Designing a Nanobody Against 5-Formyltetrahydrofolate Cyclo-ligase

The chemical problem at this site on the Desulfonauticus enzyme 5-formyltetrahydrofolate cyclo-ligase was one of mixed surfaces. Aromatic and aliphatic side chains lay among charged residues and loop backbone, so a binder had to cover nonpolar groups without leaving polar ones short of partners. All structures and outcomes here were computed, so each change in binding is a prediction rather than a measurement.

Target sequence: MDKKKLRQHLLNLRQSLSLKEVKSKSNKITSHILKNFSLIKNSKIFLYVPIRNEVDTWPLIFYCWENHIKTYFPRCEQVPGKMYFYLVQQKSELSPGKFGILEPSKKCPIFSGTPPQIIFLPGVGFDLRKYRLGYGGGYYDRFLNKPIFQKSILVGLAFNFQIVKSLPIEEWDKKMHFIVTENKIF

Starting nanobody (VHH): EVQLVESGGGLVQPGGSLRLSCAASGRTFSFYIMGWFRQAPGKGRELVASITGDGIITYYPDSVEGRFTISRDNAKRMVYLQMNSLRAEDTAVYYCAAVLLEGGVPVFVYWGQGTQVTVSS

The predicted pose of the binder on its target:
């Protein structure tokens, strides 16, 4: 199955999940994260605001804010354009952007300085080797290839059905250190 | 996997109105955020309107807010841009676009071929 057909198949499956199923599975994913990763006060974590039945990161986001963990979220200034990450410390600092999706407000500081401890990534699919299948635009792959992120732990967040045996791999595809599903950590 | 065909462009006088249409083909039309971009000669493409898949949330830059209105009909797979109070600086090729976001990042955009709008006395 080529990448394009596989993306469409996995997106259809994800979209078929009810809101209850997304929340239930995502709570289990958050529990696995909190049990198995030591999230350190004042450390930096890259996250995303979930859309379209992506793993619901809100429980993890609120945990981070309550525990004084610095959380950074992506925004693109142009379409197409470069992706940057911005510090968000409370929900009111997110506002609808150019496409009506919550993103860091203009006042949020851009990421700088020491690298994040962990980068949590969405994806369309992942394989057993921990390669990530995105939409093919290369935004995350290009961003993560920057030297500053070489020591950051890459964690893919997925529902179990998004794990496939093997993905067709391109030279630029990025490998995760871990994948967390509702069932287990890979 | 989506094809987009724009129509409705043309010549119009300043202060006039024009309605652009975009016909989409392919499955899952309501999955896409739809947008209208424009490109004046010698300039880059700029977003002038966007609308979420459910049709509830719209965005307009200051340059067109109050004058342009985007809408969509998911049953007919159509996107519309109503342009009122047109000005000479609105002259451009207008493109329909289907946008995919993942984790707040625009990861892919499908483009139509564009339709010319000319505002001239």
């Amino acid at each position: 199955m080529d990448k394009k057909k596989l993306r469409q198949h996995l997106l259809n499956l994800r979209q078929s999940l009810s809101l209850k199923e997304v929340k239930s599975k995502s709570n289990k994913i958050t529990s696995h994260i909190l049990k198995n990763f030591s999230l350190i006060k004042n450390s930096k974590i890259f996250l995303y605001v979930p859309i379209r039945n992506e793993v619901d990161t809100w429980p993890l986001i609120f945990y981070c804010w309550e525990n004084h963990i610095k959380t950074y979220f992506p925004r693109c200034e142009q379409v197409p354009g470069k992706m940057y990450f911005y510090l968000v410390q409370q929900k009111s600092e997110l506002s609808p952007g150019k496409f009506g999706i919550l993103e860091p407000s203009k006042k949020c500081p851009i990421f700088s300085g020491t690298p994040p401890q962990i980068i949590f990534l969405p994806g369309v699919g992942f394989d057993l080797r921990k390669y990530r299948l995105g939409y093919g635009g290369g935004y995350y792959d290009r961003f993560l290839n920057k030297p500053i992120f070489q020591k950051s732990i890459l964690v893919g967040l997925a529902f179990n059905f998004q794990i496939v045996k093997s993905l067709p791999i391109e030279e630029w595809d990025k490998k995760m250190h871990f994948i967390v599903t509702e069932n287990k950590i890979f | 996997e989506v094809q987009l065909v724009e129509s409705g462009g043309g010549l119009v006088q300043p202060g006039g109105s024009l309605r652009l249409s975009c016909a989409a083909s392919g499955r899952t039309f309501s999955f896409y955020i739809m947008g209208w971009f424009r490109q004046a000669p010698g300039k880059g493409r700029e977003l002038v309107a966007s609308i979420t898949g459910d049709g509830i949330i719209t965005y307009y830059p200051d340059s067109v807010e109050g004058r342009f209105t985007i809408s969509r009909d998911n049953a007919k797979r159509m996107v519309y841009l109503q342009m009122n109070s047109l000005r000479a600086e609105d002259t451009a090729v207008y493109y329909c676009a289907a946008v995919l976001l993942e984790g707040g990042v625009p990861v892919f955009v499908y483009w139509g071929q564009g339709t010319q709008v000319t505002v001239s006395s």

Residues are numbered sequentially along each chain, not by an antibody scheme. In the starting model, the nanobody's CDR1 lay against target Leu11, Gln15 and Arg52, while CDR2 and the framework met the target loop bearing Lys98 and Phe99. CDR3 reached target Ile51, Pro74 and Tyr135. Each design was compared with the parent sequence, meaning the best one found up to that point.

1. V105L + V107I was predicted to leave binding essentially unchanged. In CDR3, Leu105 kept the valine's contacts with target Pro74 and Met83 but exchanged Tyr139 for Tyr140. Ile107 stayed on target Tyr135 and also reached Gly137 and Tyr139. Slightly larger aliphatic groups apparently fitted without adding any benefit, and the parent sequence was retained.

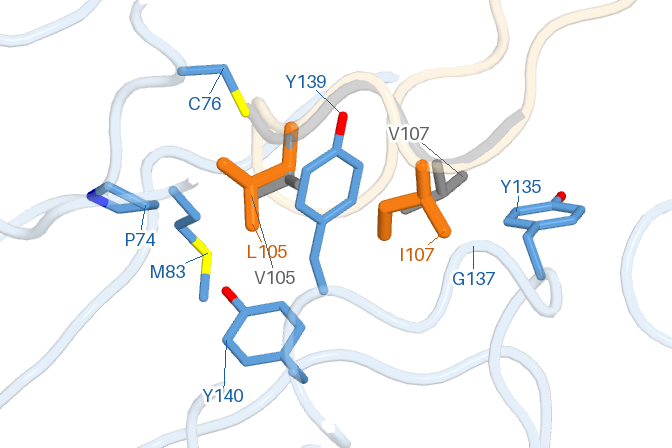
V105L + V107I near target Pro74, Met83 and Tyr135, with old side chains in gray, new ones in orange and target residues in blue. Dashes in these pictures mark polar contacts in a single prediction; the text follows the consensus of the predictions, so the two can differ.

2. L100Y + P106G was predicted to impair binding. In the parent's CDR3, Leu100 had rested on target Tyr135, and Pro106 on target Cys76 and Val79. The edited nanobody could not be placed reliably, so its contacts were unknown. A bulkier ring or a more flexible backbone may have disturbed the loop, and neither edit was kept.

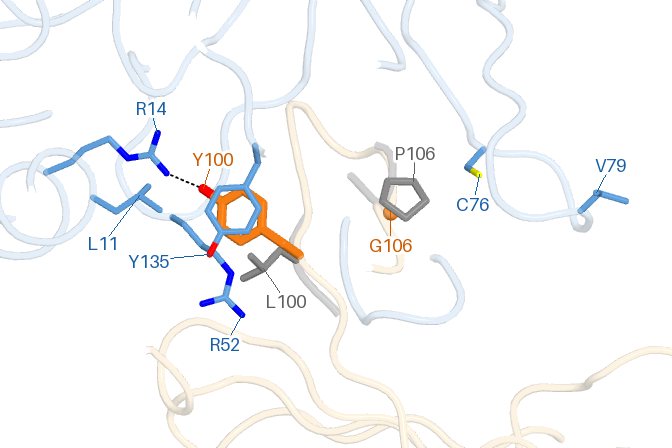
L100Y + P106G with target Cys76, Val79 and Tyr135.

3. G53S + P106V was predicted to stabilize the complex. Position 53 in CDR2 made no consistent contact as either glycine or serine. Position 106 moved from target Cys76 and Val79 to Phe99, and binder Phe108 gained contact with target Tyr135, although binder Phe31 lost its backbone hydrogen bond to target Arg52. Replacing proline may have let CDR3 settle against the aromatic rings, but an indirect effect of serine could not be excluded. This design became the parent sequence.

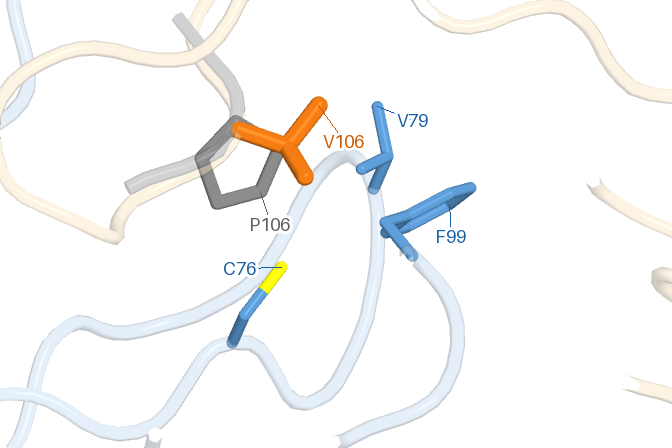
P106V with target Cys76, Val79 and Phe99.

4. V99T + L100R was predicted to destabilize the complex severely. These CDR3 positions had supplied nonpolar contacts to target Phe99 and Tyr135, respectively. No dependable binding arrangement emerged, and the pair was discarded. A hydroxyl and a charged group are costly to bury, which offered a plausible explanation.

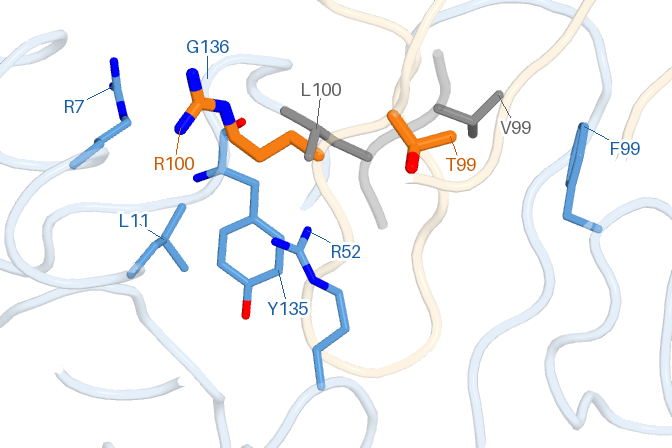
V99T + L100R with target Arg52, Phe99 and Tyr135.

5. I33T + L101I was predicted to improve binding greatly. In CDR1, Thr33 stayed against target Phe99 but no longer reached target Ile101. Binder Ile101, in CDR3, kept the leucine's contacts with target Ile51 and Ile101 and its backbone hydrogen bond to Arg52, and added target Cys76 and Phe99. Binder Phe31 also recovered its bond to target Arg52. The smaller threonine may have made room for isoleucine to fit this hydrophobic cluster, and both edits were carried forward.

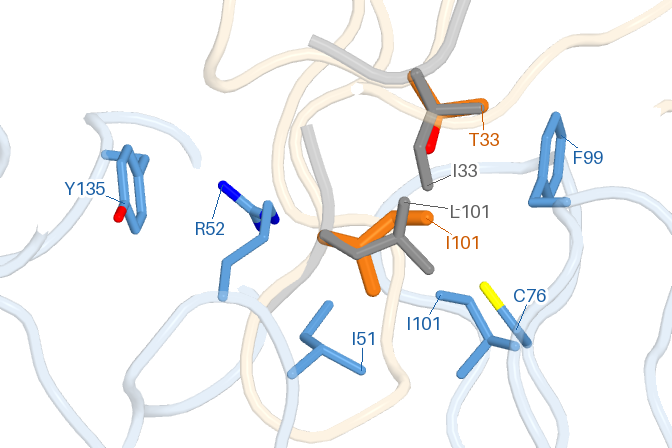
I33T + L101I with target Ile51, Cys76, Phe99 and Ile101.

6. G103Y + V106A gave a large predicted loss of binding and was rejected. In CDR3, Gly103 had formed a backbone hydrogen bond to target Glu54. Tyrosine lost that bond while meeting target Tyr48, Pro74, Pro122 and Tyr140. Ala106 only grazed the target, whereas valine had covered target Pro80 and Phe99 and made a backbone bond with Gly81. The new aromatic contacts evidently did not compensate, perhaps because the ring displaced the loop.

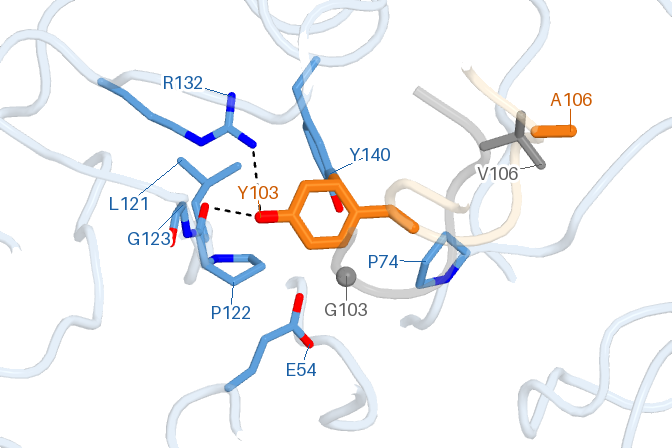
G103Y + V106A with target Glu54, Pro74, Pro122 and Tyr140.

7. With L100G + I101R, the complex was predicted to be much less stable. The model gave no trustworthy placement, and the parent sequence stood. Glycine removed the side chain that had met target Tyr135, while arginine put a charge where isoleucine had sat among target Ile51, Cys76, Phe99 and Ile101. Either change could have been responsible.

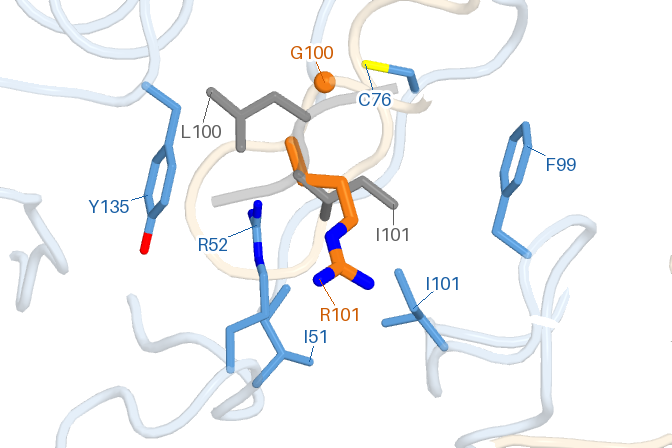
L100G + I101R with target Ile51, Phe99, Ile101 and Tyr135.

8. Y59R + E102P was predicted to impair binding sharply, and was dropped. Tyr59 in CDR2 had lain along target Lys98, and Glu102 in CDR3 had hydrogen-bonded to target Tyr135. The new complex was too uncertain for its contacts to be read. Arginine may have been repelled by the lysine, while proline removed a carboxylate and constrained the backbone.

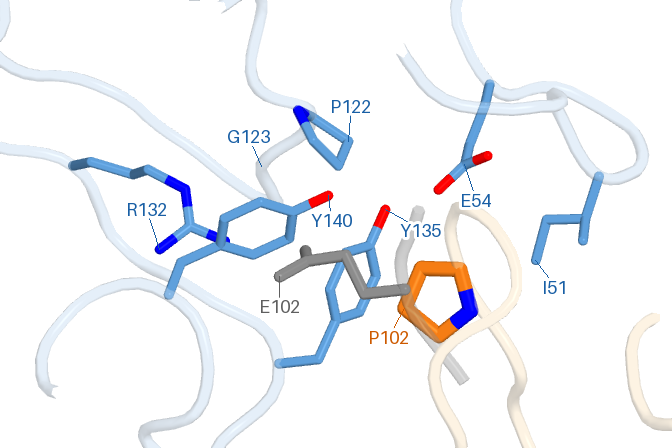
E102P with target Arg132, Tyr135 and Tyr140.

9. Y59L + I101P was predicted to destabilize the complex markedly. The nanobody shifted, and Leu59 met target Pro96 and Gly100 instead of Lys98. Pro101 kept the backbone bond to target Arg52 and the contacts with target Ile51 and Ile101, but lost Cys76 and Phe99. Binder Thr33 and framework Leu47 also left target Phe99 and Lys98, respectively. A looser hold on that target loop probably contributed, and the edits were not adopted.

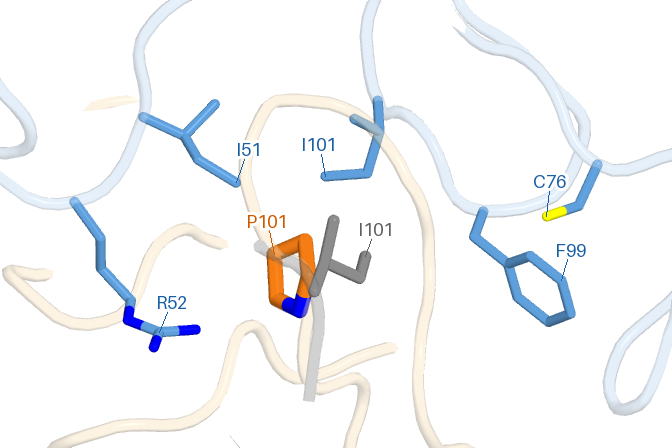
I101P with target Ile51, Arg52, Cys76 and Phe99.

10. For F31L + V105K, the prediction was strongly impaired binding. Leu31 in CDR1 still touched target Leu11 and Gln15 but lacked the backbone bond to Arg52. Lys105 left target Pro74 and Met83, instead meeting Tyr139 and hydrogen-bonding to the backbone of Lys82. Binder Val106 and Val109 both lost target Pro80. The new polar contact seemed a poor exchange for nonpolar packing, and the parent sequence was kept.

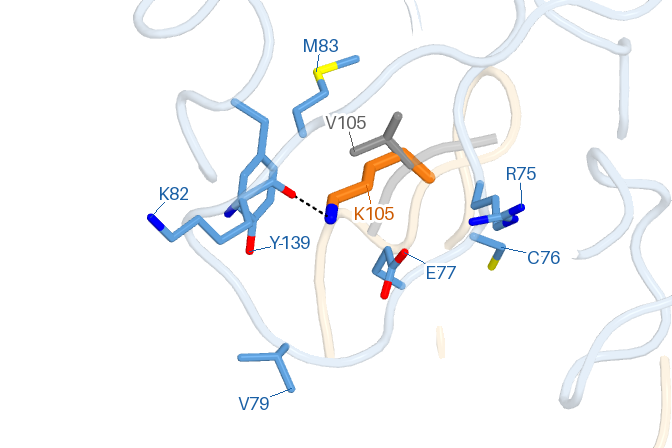
V105K with target Lys82, Met83 and Tyr139.

11. E102M + V109D was predicted to destabilize the complex considerably, and was set aside. Met102 touched target Arg14, Glu54 and Tyr135, but without the glutamate's hydrogen bond to Tyr135. Further along CDR3, Asp109 gave up the valine's contact with target Pro80 and merely brushed Lys4. Each edit may have mismatched its surroundings, one by removing a charge and the other by adding one.

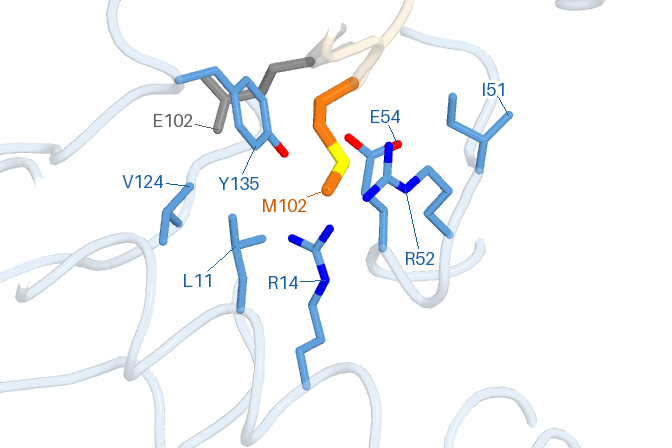
E102M with target Arg14, Glu54 and Tyr135.

12. I101L + E102L was predicted to impair binding substantially. Leu101 remained in the hydrophobic cluster but lost target Cys76 and the backbone bond to target Arg52. Leu102 lay against target Pro122, Gly123 and Tyr135, with no side-chain group able to hydrogen-bond. Nonpolar character alone appeared insufficient for this pair of positions, and the parent sequence was unchanged.

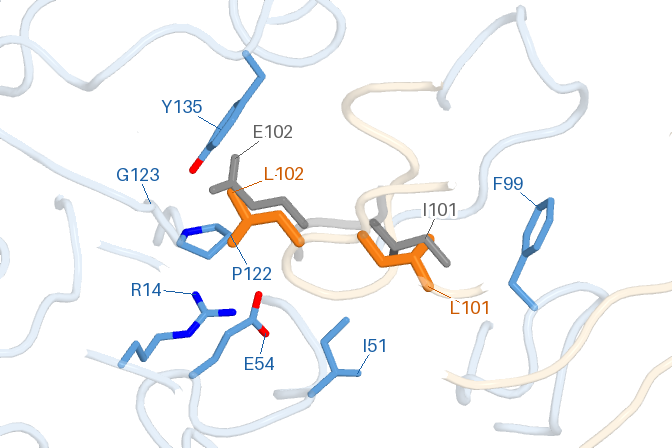
I101L + E102L with target Ile51, Phe99, Pro122 and Tyr135.

13. F31D + V107A was predicted to destabilize the complex and was not retained. Asp31 hydrogen-bonded to target Gln15 and kept the backbone bond to Arg52, but left Leu11. Ala107 still touched target Tyr135. Binder Ile101 lost its bond to target Arg52 and its contact with Cys76. The added hydrogen bond apparently did not make up for these losses.

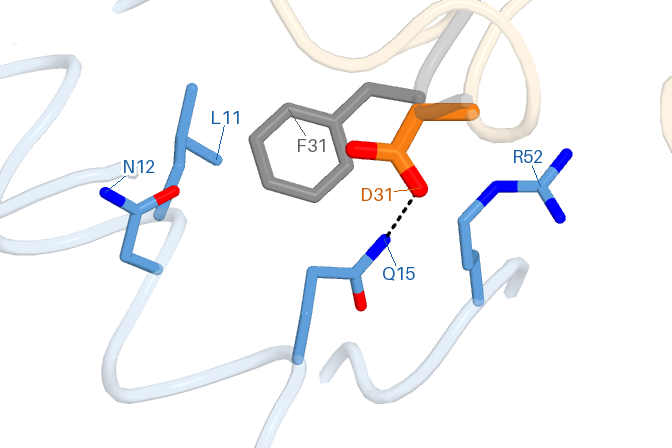
F31D with target Leu11, Gln15 and Arg52.

14. F31D + V107S was predicted to impair binding. Asp31 kept only its backbone bond to target Arg52, while Ser107 stayed on target Tyr135 and gained a backbone bond with Gly137. Binder Ile101 suffered the same losses as in design 13. The shared aspartate was a reasonable suspect, although both designs also replaced Val107. The parent sequence again stood.

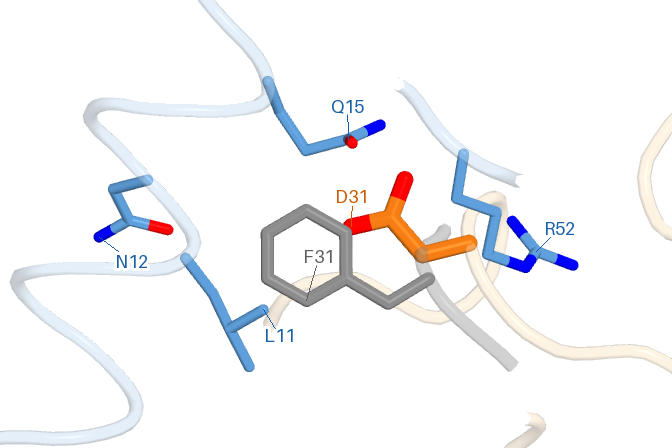
F31D with target Leu11, Asn12, Gln15 and Arg52.

15. I57P + F108Q was predicted to improve binding. In CDR2, Pro57 gave up the isoleucine's contact with target Gly100. Position 108 in CDR3 stayed peripheral, skimming target Pro80 instead of Tyr135. These contacts did not explain the gain, but binder Thr58 now hydrogen-bonded to the backbone of target Lys98 and, with binder Ser50, met target Phe99. Proline may have shaped CDR2 to position its neighbor. The pair entered the parent sequence.

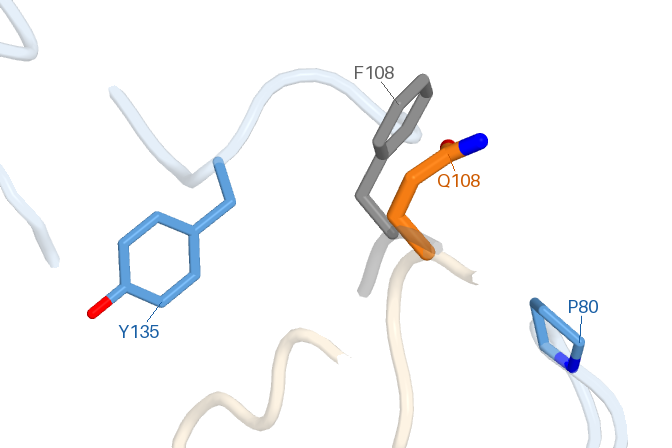
F108Q with target Pro80 and Tyr135.

16. S53H + E102K was predicted to destabilize the complex, and was rejected. His53 in CDR2 hydrogen-bonded to target Arg52, which serine had scarcely reached. Glu102, however, had formed a salt bridge with target Arg132 in the current parent. Lysine lost that bridge and placed a positive charge near target Arg14, and binder Gly103 lost its backbone bond to target Tyr140. The charge reversal probably outweighed any benefit from histidine.

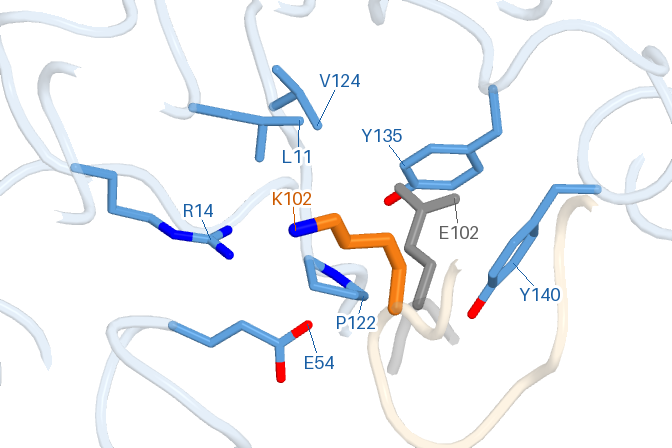
E102K with target Arg14, Tyr135 and Tyr140.

17. T58V + I101D was predicted to impair binding severely. No credible placement was found, and neither edit was kept. Valine lacked the hydroxyl with which Thr58 had bonded to the backbone of target Lys98, and aspartate introduced a charge at the position facing the hydrophobic cluster. Both were plausible causes.

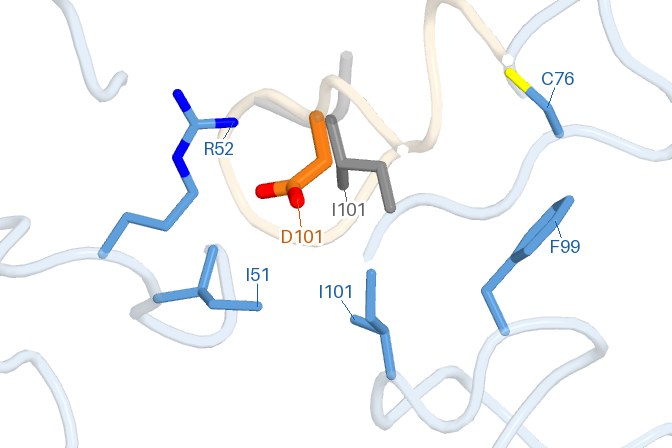
I101D with target Ile51, Cys76, Phe99 and Ile101.

Design 15 was the best overall, carrying I33T + G53S + I57P + L101I + P106V + F108Q. It was predicted to bind far better than the starting nanobody, and its interface was modelled with confidence.

Final sequence: EVQLVESGGGLVQPGGSLRLSCAASGRTFSFYTMGWFRQAPGKGRELVASITSDGIPTYYPDSVEGRFTISRDNAKRMVYLQMNSLRAEDTAVYYCAAVLIEGGVVVQVYWGQGTQVTVSS

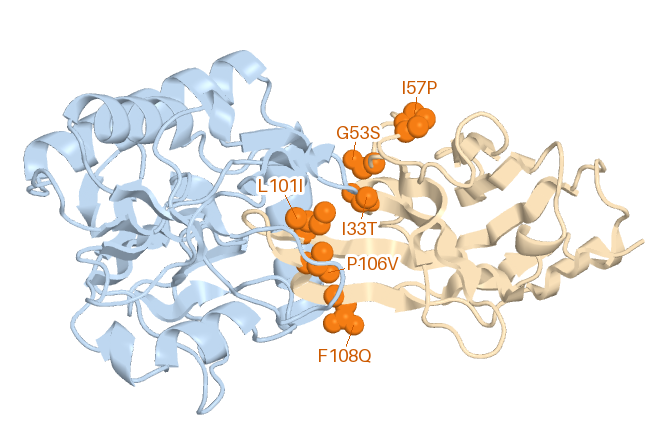
The final complex, with the target in pale blue, the binder in pale orange and side chains that differ from the start as orange spheres.

The predictions favored a binder with compact hydrophobic contacts and well-placed polar groups, although paired edits made individual contributions uncertain. Binder Ile101 filled the cluster of target Ile51, Cys76, Phe99 and Ile101, with Thr33, Val99 and Val106 of the binder also surrounding Phe99. Small aliphatic groups suited binder positions 105, 107 and 109, facing target Met83, Tyr135 and Pro80, respectively. Aromatic side chains were favored at binder position 31, against target Leu11, and at 59, against target Lys98.

The favored polar groups were an acid at binder position 102, near target Arg132, and hydroxyls at 50 and 58, bonded to the backbone of target Lys98. Binder Gly103 offered its backbone to target Glu54 and Tyr140. The predictions argued against charges at binder positions 31, 101, 105 and 109, bulk at 103, very small side chains at 106, and replacement of Leu100 or Glu102.